# Designing a minibinder against a phage integrase central domain: a residue-by-residue review

The target is a phage integrase central domain-containing protein from Betaproteobacteria; the sequence here may be only one domain of it. Phage integrases cut and rejoin DNA to insert a viral genome into a host's.

Target sequence: MVACLSPKAAPRKAIKAAKGDRAANSFDVIARKWFAKFSPSWAANRSSKILRRLERDIFPWIGERRMAEIAASELLSVLRRIEARGAIETAHRASQNCGQVFRYAVATGRAEPDPTGDLRGALRSLRLT

The binder is a 75-residue helical minibinder.

Starting design: MSEEERRILREMMEYMRREGVPDSVYDRKAMAKEFLREYARRTGARMSASEILELAIYLIISDEFWDFLEEYQRQ

Folding the sequences together gives this model.
Amino acid sequence: MVACLSPKAAPRKAIKAAKGDRAANSFDVIARKWFAKFSPSWAANRSSKILRRLERDIFPWIGERRMAEIAASELLSVLRRIEARGAIETAHRASQNCGQVFRYAVATGRAEPDPTGDLRGALRSLRLT
Amino acid sequence: MSEEERRILREMMEYMRREGVPDSVYDRKAMAKEFLREYARRTGARMSASEILELAIYLIISDEFWDFLEEYQRQ
Repeated sequence: MVACLSPKAAPRKAIKAAKGDRAANSFDVIARKWFAKFSPSWAANRSSKILRRLERDIFPWIGERRMAEIAASELLSVLRRIEARGAIETAHRASQNCGQVFRYAVATGRAEPDPTGDLRGALRSLRLT
Repeated sequence: MSEEERRILREMMEYMRREGVPDSVYDRKAMAKEFLREYARRTGARMSASEILELAIYLIISDEFWDFLEEYQRQ
């Protein structure tokens, strides 16, 4: 008897999860899905700036982290490092983009809502400085 | 960036040019970490794993590295 490894080993509720479940829910994968969905509505120059900002200043720190594992304090520290290199406006734009990615993740069922408002408060704090 | 950090960055960029610069930011980060481990071993510098990670990311997000990366990718 030939044993056939099922290409769909996952249960029905996990059908949309890509192979390597951790990778499918990582910040960079979700951010790229968000980018693919919304970037057609943006000017090409804006689109490339947003993607470069994420790839340069965000992904090296948290891109491989599972979305649910990223603490608000971690994200804030990443944004503060952008400020520390003198790129204040870049930090504010990155904060906005990260917030959009997190809200996209929640809206599409890839992350749970922030029940305490910690992440929203952290991002708002950066914008107020 | 300090003069020492710029010197380290330039050595790293020369190394990456010789070995091939990966397209993935995660492969570039890993390559930078390996470079820094060898640099520390060769020079006697004591660097913890977290210091190596932090310096690796600091180097690959710098303006000079990104100018190098864009130039490399146009080749």

Nothing here was tested at the bench: the structures are computed, and so is every effect on binding.

In the starting model, three binder helices face the target. On helix 2, Val25 rests against the target's Pro60. Tyr26 hydrogen-bonds to Asp28 and also lies against Phe59, Gly63 and Glu64, while Lys29 bonds to the backbone of Pro60 and pairs with Glu64. On helix 3, Glu54 forms a salt bridge with Arg81, Ile57 covers Pro60 and Trp61, and Ile61 touches Arg56 and Pro60. On helix 4, Asp63 pairs with Arg56, Trp66 covers Arg52 and Arg56, and Glu70 pairs with Arg52. The site therefore mixes a greasy patch with several arginines and a few acids.

Each candidate below carries one substitution on the template, meaning the best design so far.

## Asparagine in place of Ile61

This candidate changes helix 3 of the starting design. Engagement of the target by the asparagine variant is predicted to wane. Ile61 lies against the target's Arg56 and Pro60, and its backbone hydrogen-bonds to Arg56. With asparagine the model settles on no reliable placement, so the new contacts are unknown. Losing a greasy side chain beside Pro60 may contribute. The template keeps Ile61.

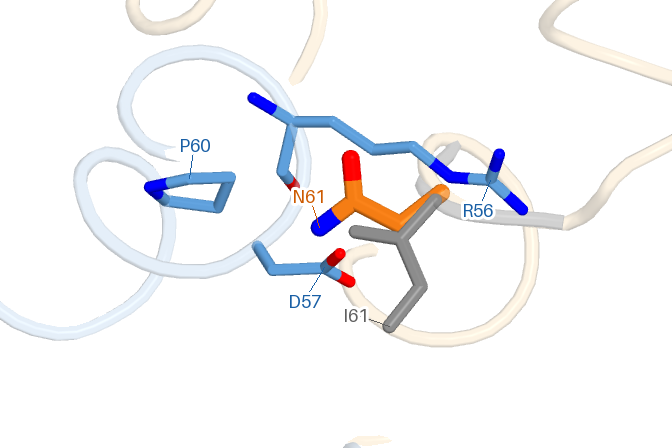
Asparagine (orange) in place of Ile61 (gray), laid onto the earlier pose, with the target's Arg56, Asp57 and Pro60 in blue. Each close-up shows one of several predicted models, with close polar atoms joined by dashes; the discussion ignores those that don't recur across predictions.

## Histidine in place of Tyr26

Following this helix 2 substitution, the binder is predicted to bind the target more weakly. Tyr26 combines a hydrogen bond to the target's Asp28 with broad contact across Asp28, Phe59, Gly63 and Glu64. The histidine variant has no dependable modelled pose. Histidine is smaller and more polar, which probably suits this mostly surface-covering role less well. Tyr26 stays.

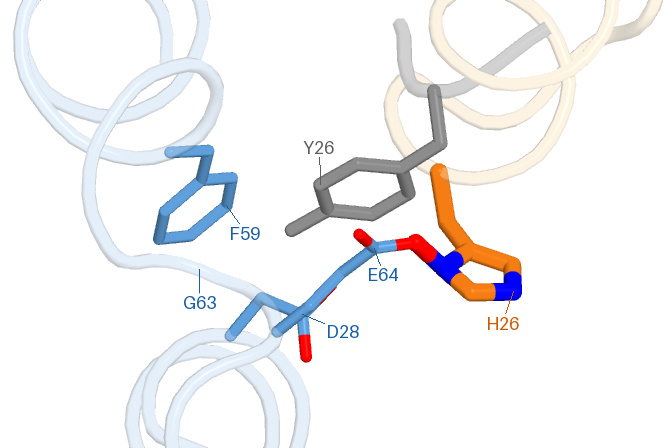
Histidine in place of Tyr26, near the target's Asp28, Phe59, Gly63 and Glu64.

## Proline in place of Glu54

The proline variant should, by prediction, bind the target far more tightly than the template. Glu54, on helix 3, forms a salt bridge with the target's Arg81; Pro54 gives that up and only grazes Trp61. On contacts alone this looks like a loss, so they do not explain the result. What it does suggest is that the salt bridge is not essential. Pro54 is carried forward.

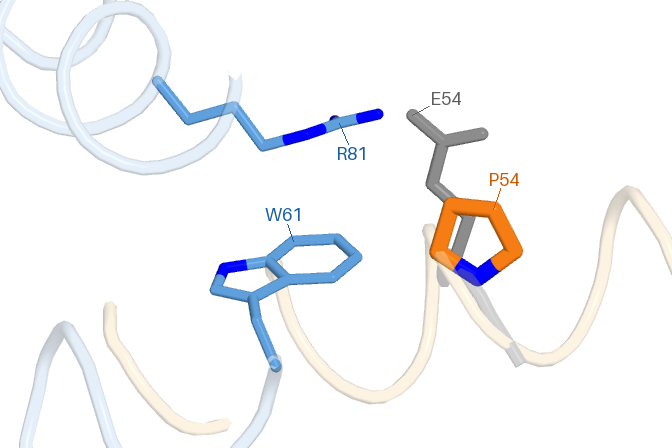
Proline in place of Glu54, near the target's Trp61 and Arg81.

## Asparagine in place of Tyr26

It is the asparagine variant whose binding is assessed here, and that binding is predicted to be far weaker than the template's. Of Tyr26's contacts, only the one with the target's Glu64 survives; the hydrogen bond to Asp28 goes. Neighboring Val25 gains contact with Glu55 and Phe59, without rescuing the prediction. Asparagine is likely too small to cover what tyrosine covers. The template retains Tyr26.

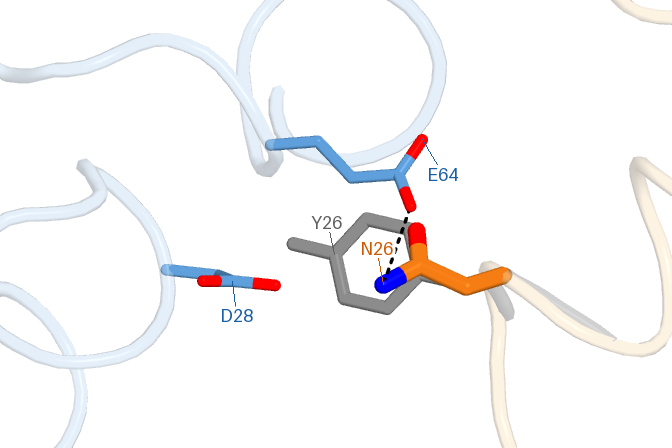
Asparagine in place of Tyr26, with the old binder laid onto the new pose and the target's Asp28 and Glu64 shown.

## Phenylalanine in place of Trp66

Engagement of the target by the phenylalanine variant is predicted to fall sharply. Trp66, on helix 4, lies across the target's Arg52 and Arg56, a natural place for a broad aromatic ring beside positive charge. Phe66 reaches only Arg56, and the binder's Asp63 also loses a salt bridge with Arg85. Phenylalanine is still aromatic, so its smaller size is the likelier problem. Trp66 remains.

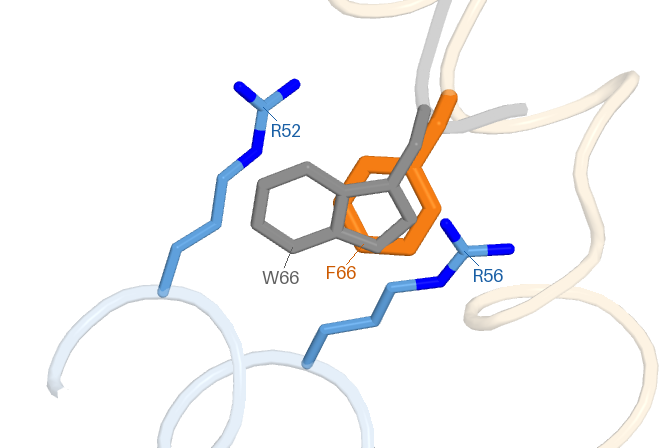
Phenylalanine in place of Trp66, near the target's Arg52 and Arg56.

## Tryptophan in place of Tyr72

Following this substitution near the end of helix 4, the binder is predicted to bind the target more strongly. Neither Tyr72 nor Trp72 keeps a steady contact with the target, and no other contact changes appreciably. The modelled interface offers no explanation, and any indirect effect would be guesswork. Trp72 joins Pro54 in the template.

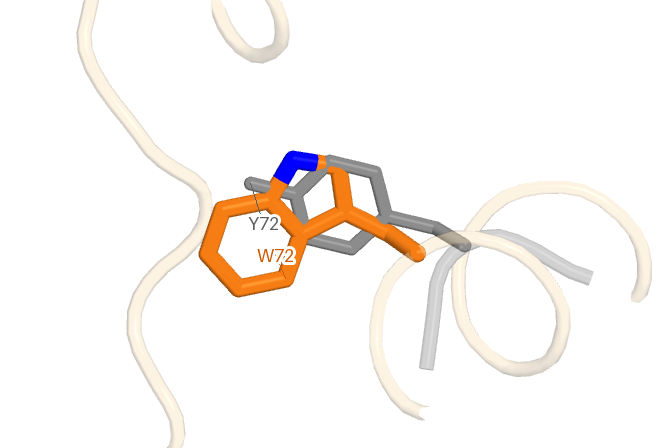
Tryptophan in place of Tyr72, with no target residue close enough to be drawn.

## Arginine in place of Ile61

The arginine variant should, by prediction, bind the target more tightly than the template. The backbone hydrogen bond to the target's Arg56 persists, but contact with Pro60 gives way to contact with Arg85 and a salt bridge with Asp57. That new charge pairing plausibly outweighs the crowding of like charges near Arg56 and Arg85.

The pose also shifts. The binder's Leu53 now meets Trp61 and Pro54 meets Arg81, while Lys29 loses its salt bridge with Glu64 and Asp63 loses the one with Arg85. Arg61 is carried forward.

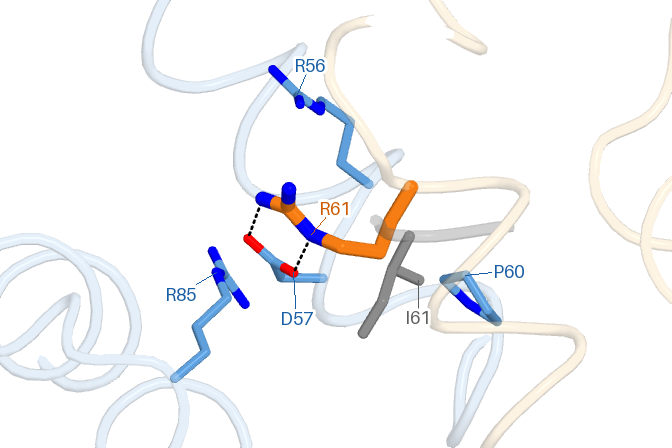
Arginine in place of Ile61, near the target's Arg56, Asp57, Pro60 and Arg85.

## Leucine in place of Ile57

It is the leucine variant whose binding is assessed here, and that binding is predicted to be far weaker than the template's. Ile57, on helix 3, covers the target's Pro60 and Trp61. Leucine is equally greasy and has the same number of atoms, yet the model finds no trustworthy pose for it. The difference in branching may matter in this spot, though no new contacts are available to confirm it. Ile57 stays.

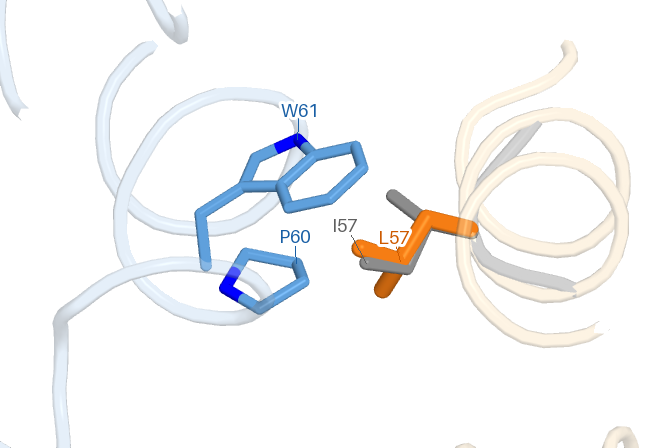
Leucine in place of Ile57, laid onto the earlier pose, with the target's Pro60 and Trp61.

## Tryptophan in place of Arg61

Engagement of the target by the tryptophan variant is predicted to drop steeply. Arg61 offers a positive charge to the target's Asp57 while lying against Arg56 and Arg85. Tryptophan cannot form that salt bridge and is bulkier, a reasonable explanation for the decline, but its pose is too uncertain to say where the ring goes. Arg61 remains.

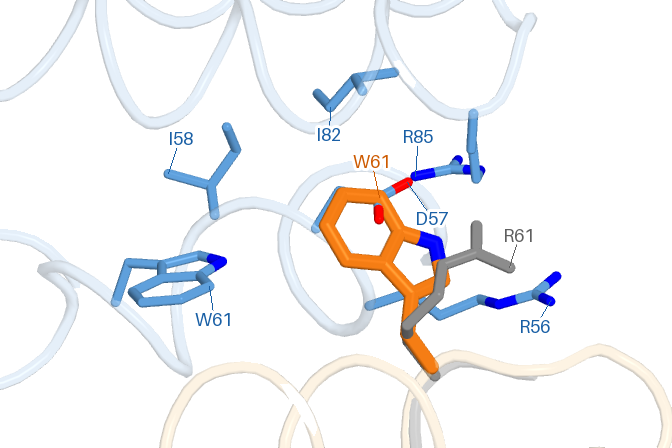
Tryptophan in place of Arg61, laid onto the earlier pose, with target residues including Arg56, Asp57, Trp61 and Arg85.

## Phenylalanine in place of Lys29

Following this helix 2 substitution, the binder is predicted to bind the target far more weakly. In the current template, the side chain of Lys29 hydrogen-bonds to the backbone of the target's Pro60. Phenylalanine has no polar group to replace that bond, which may be why the model loses a clear placement. Lys29 is retained.

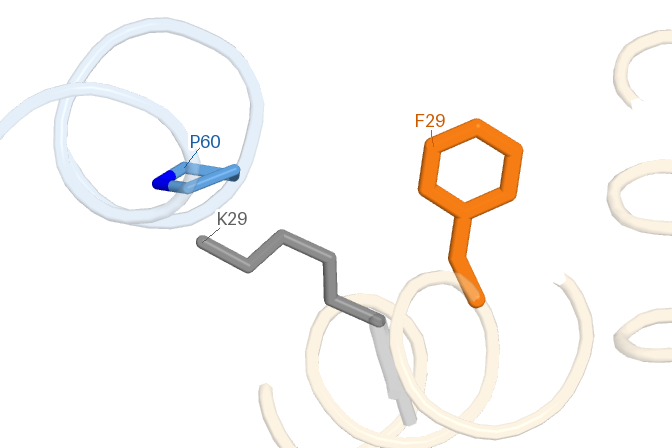
Phenylalanine in place of Lys29, laid onto the earlier pose, with the target's Pro60.

## Isoleucine in place of Lys29

The isoleucine variant should, by prediction, bind the target far less tightly than the template. It again removes the side-chain hydrogen bond to the backbone of the target's Pro60, and again leaves no settled pose. Isoleucine is smaller than phenylalanine and not aromatic, so the shared loss of a polar, charged end is the simpler inference. Lys29 stays.

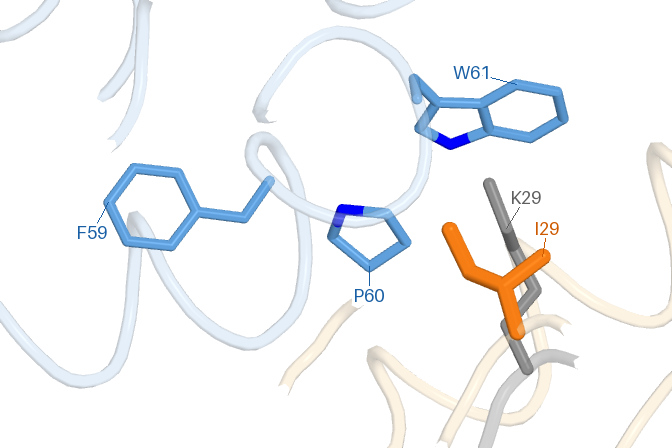
Isoleucine in place of Lys29, laid onto the earlier pose, with the target's Phe59, Pro60 and Trp61.

## Glutamine in place of Leu53

It is the glutamine variant whose binding is assessed here, and that binding is predicted to be about on par with the template's. Leu53, on helix 3, lies against the target's Trp61; Gln53 makes only slight contact with it, and the pose shifts. The leucine contact therefore seems dispensable. With no clear gain, the template keeps Leu53.

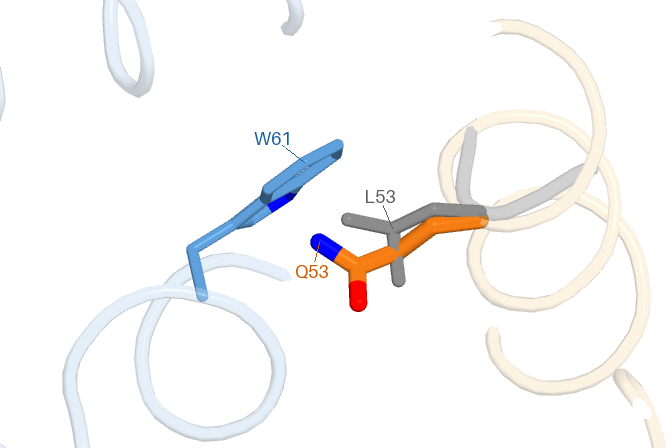
Glutamine in place of Leu53, with the old binder laid onto the new pose and the target's Trp61 shown.

## Glutamate in place of Tyr26

Engagement of the target by the glutamate variant is predicted to weaken greatly. Tyr26 sits among the target's Asp28, Phe59, Gly63 and Glu64. Glutamate would bring a negative charge close to two acids, so repulsion is a likely contributor, although the model offers no firm pose to show it. Tyr26 remains.

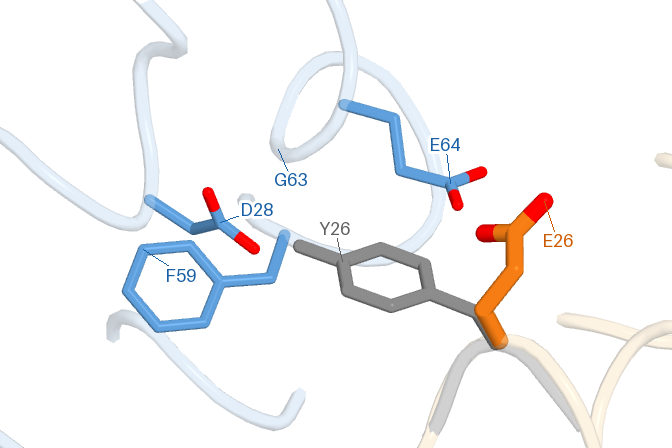
Glutamate in place of Tyr26, laid onto the earlier pose, with the target's Asp28, Phe59, Gly63 and Glu64.

## Methionine in place of Tyr26

Following this substitution, the binder is predicted to bind the target about as strongly as before. Met26 loses the hydrogen bond and contact with the target's Asp28 but still covers Phe59, Gly63 and Glu64. A long, greasy side chain can apparently stand in for tyrosine here.

The pose shifts: Val25 and Trp66 gain contact with Glu55, while Pro54 loses Arg81. The template keeps Tyr26.

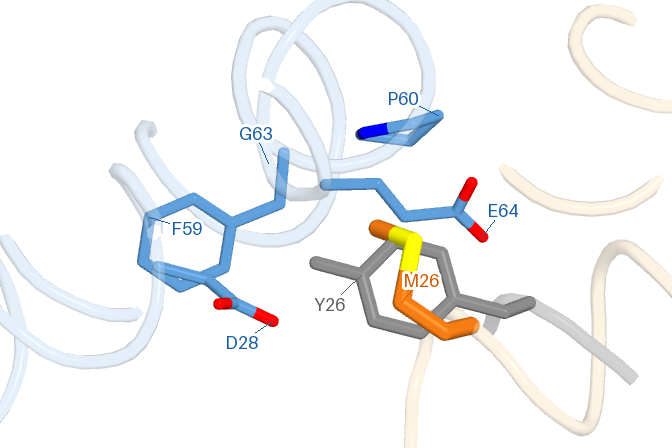
Methionine in place of Tyr26, near the target's Asp28, Phe59, Pro60, Gly63 and Glu64.

## Leucine in place of Pro54

The leucine variant should, by prediction, bind the target far less tightly than the template. Pro54 touches the target's Trp61 and Arg81; Leu54 keeps only Trp61. As the pose shifts, Leu53 loses Trp61 and Arg61 loses contact with Arg85. Greasiness alone evidently does not replace proline, and its rigidity may matter. Pro54 stays.

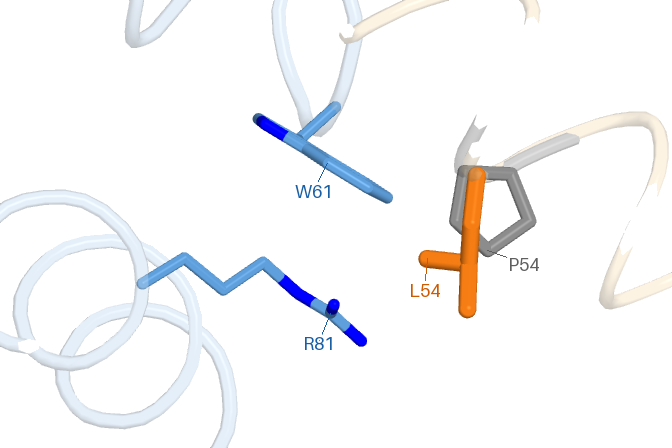
Leucine in place of Pro54, with the old binder laid onto the new pose and the target's Trp61 and Arg81 shown.

## Phenylalanine in place of Ile57

It is the phenylalanine variant whose binding is assessed here, and that binding is predicted to be far weaker than the template's. Ile57 covers the target's Pro60 and Trp61. Phenylalanine is greasy too, but larger, and may not fit the same space; the model gives it no convincing pose. Ile57 is retained.

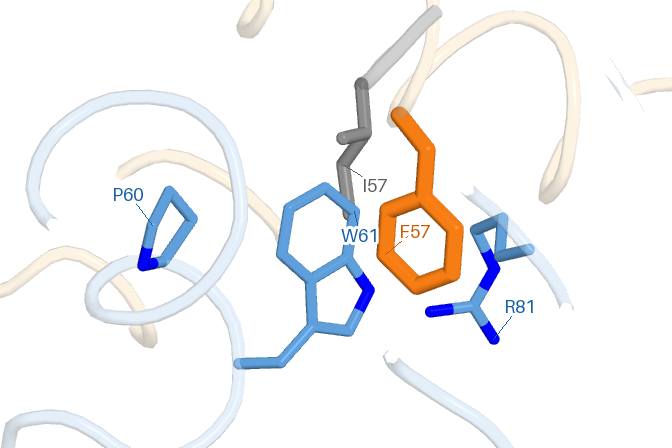
Phenylalanine in place of Ile57, near the target's Pro60, Trp61 and Arg81.

## Glutamine in place of Glu70

Engagement of the target by the glutamine variant is predicted to persist nearly unchanged. Glu70, on helix 4, forms a salt bridge with the target's Arg52. Uncharged Gln70 cannot, and it holds no steady contact as the pose shifts. That salt bridge thus appears to add little to the prediction. The template keeps Glu70.

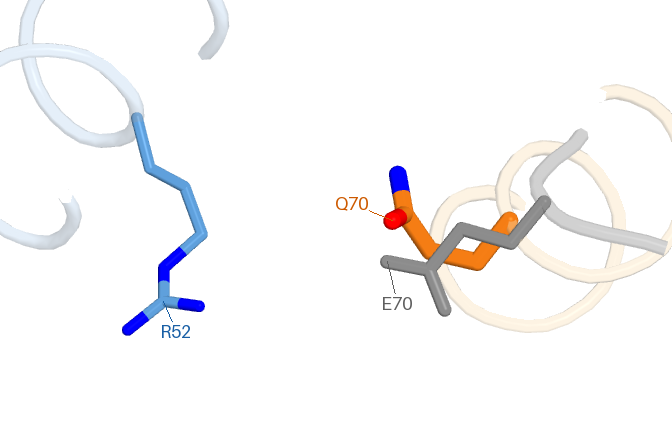
Glutamine in place of Glu70, near the target's Arg52.

## Methionine in place of Arg61

Following this substitution, the binder is predicted to bind the target far more weakly. Met61 keeps the backbone hydrogen bond to the target's Arg56 and touches Arg56, Asp57 and Arg85, but it has no charge to pair with Asp57. That missing salt bridge is a plausible cause. The shifted pose also costs Leu53 its contact with Trp61, and Pro54 its contacts with Trp61 and Arg81. Arg61 stays.

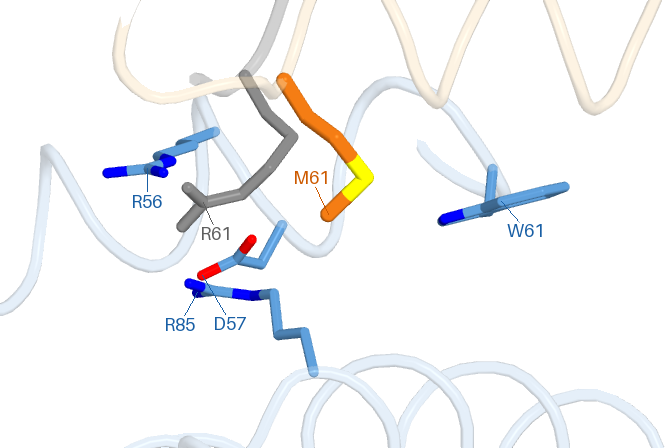
Methionine in place of Arg61, near the target's Arg56, Asp57, Trp61 and Arg85.

## The final design

The overall best is the template carrying Pro54, Arg61 and Trp72, predicted to bind far more strongly than the starting design.

Final design: MSEEERRILREMMEYMRREGVPDSVYDRKAMAKEFLREYARRTGARMSASEILPLAIYLIRSDEFWDFLEEWQRQ

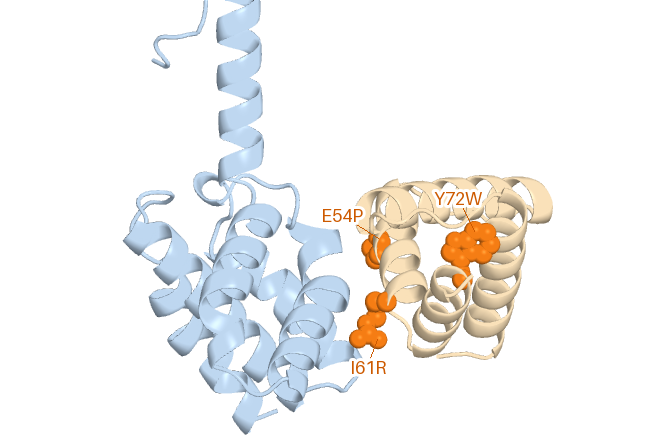
The whole final complex, with the target in pale blue, the binder in pale orange and the side chains that differ from the start as orange spheres.

## What this target wants from a binder

The predictions favor a compact greasy contact on the target's Pro60 and Trp61, framed by well-placed polar and charged groups. At position 57, isoleucine is favored; even leucine and phenylalanine fare far worse. At 26, a large side chain that covers Phe59, Gly63 and Glu64 is favored. Tyrosine and methionine are predicted to do about equally well, while histidine, asparagine and glutamate are best avoided.

At 29, keep lysine for its bond to the backbone of Pro60, and avoid the purely greasy replacements tried. At 61, arginine is favored, probably for its pairing with Asp57; asparagine, tryptophan and methionine each weakened the prediction in the template where they were tried. At 66, tryptophan's breadth over Arg52 and Arg56 is preferred to phenylalanine.

Proline at 54 is favored over both glutamate and leucine, and tryptophan at 72 over tyrosine, but the contacts do not account for either gain. Positions 53 and 70 look more forgiving, since glutamine at either costs little. Val25 and Asp63 also touch the target, but neither was varied, so their importance remains open.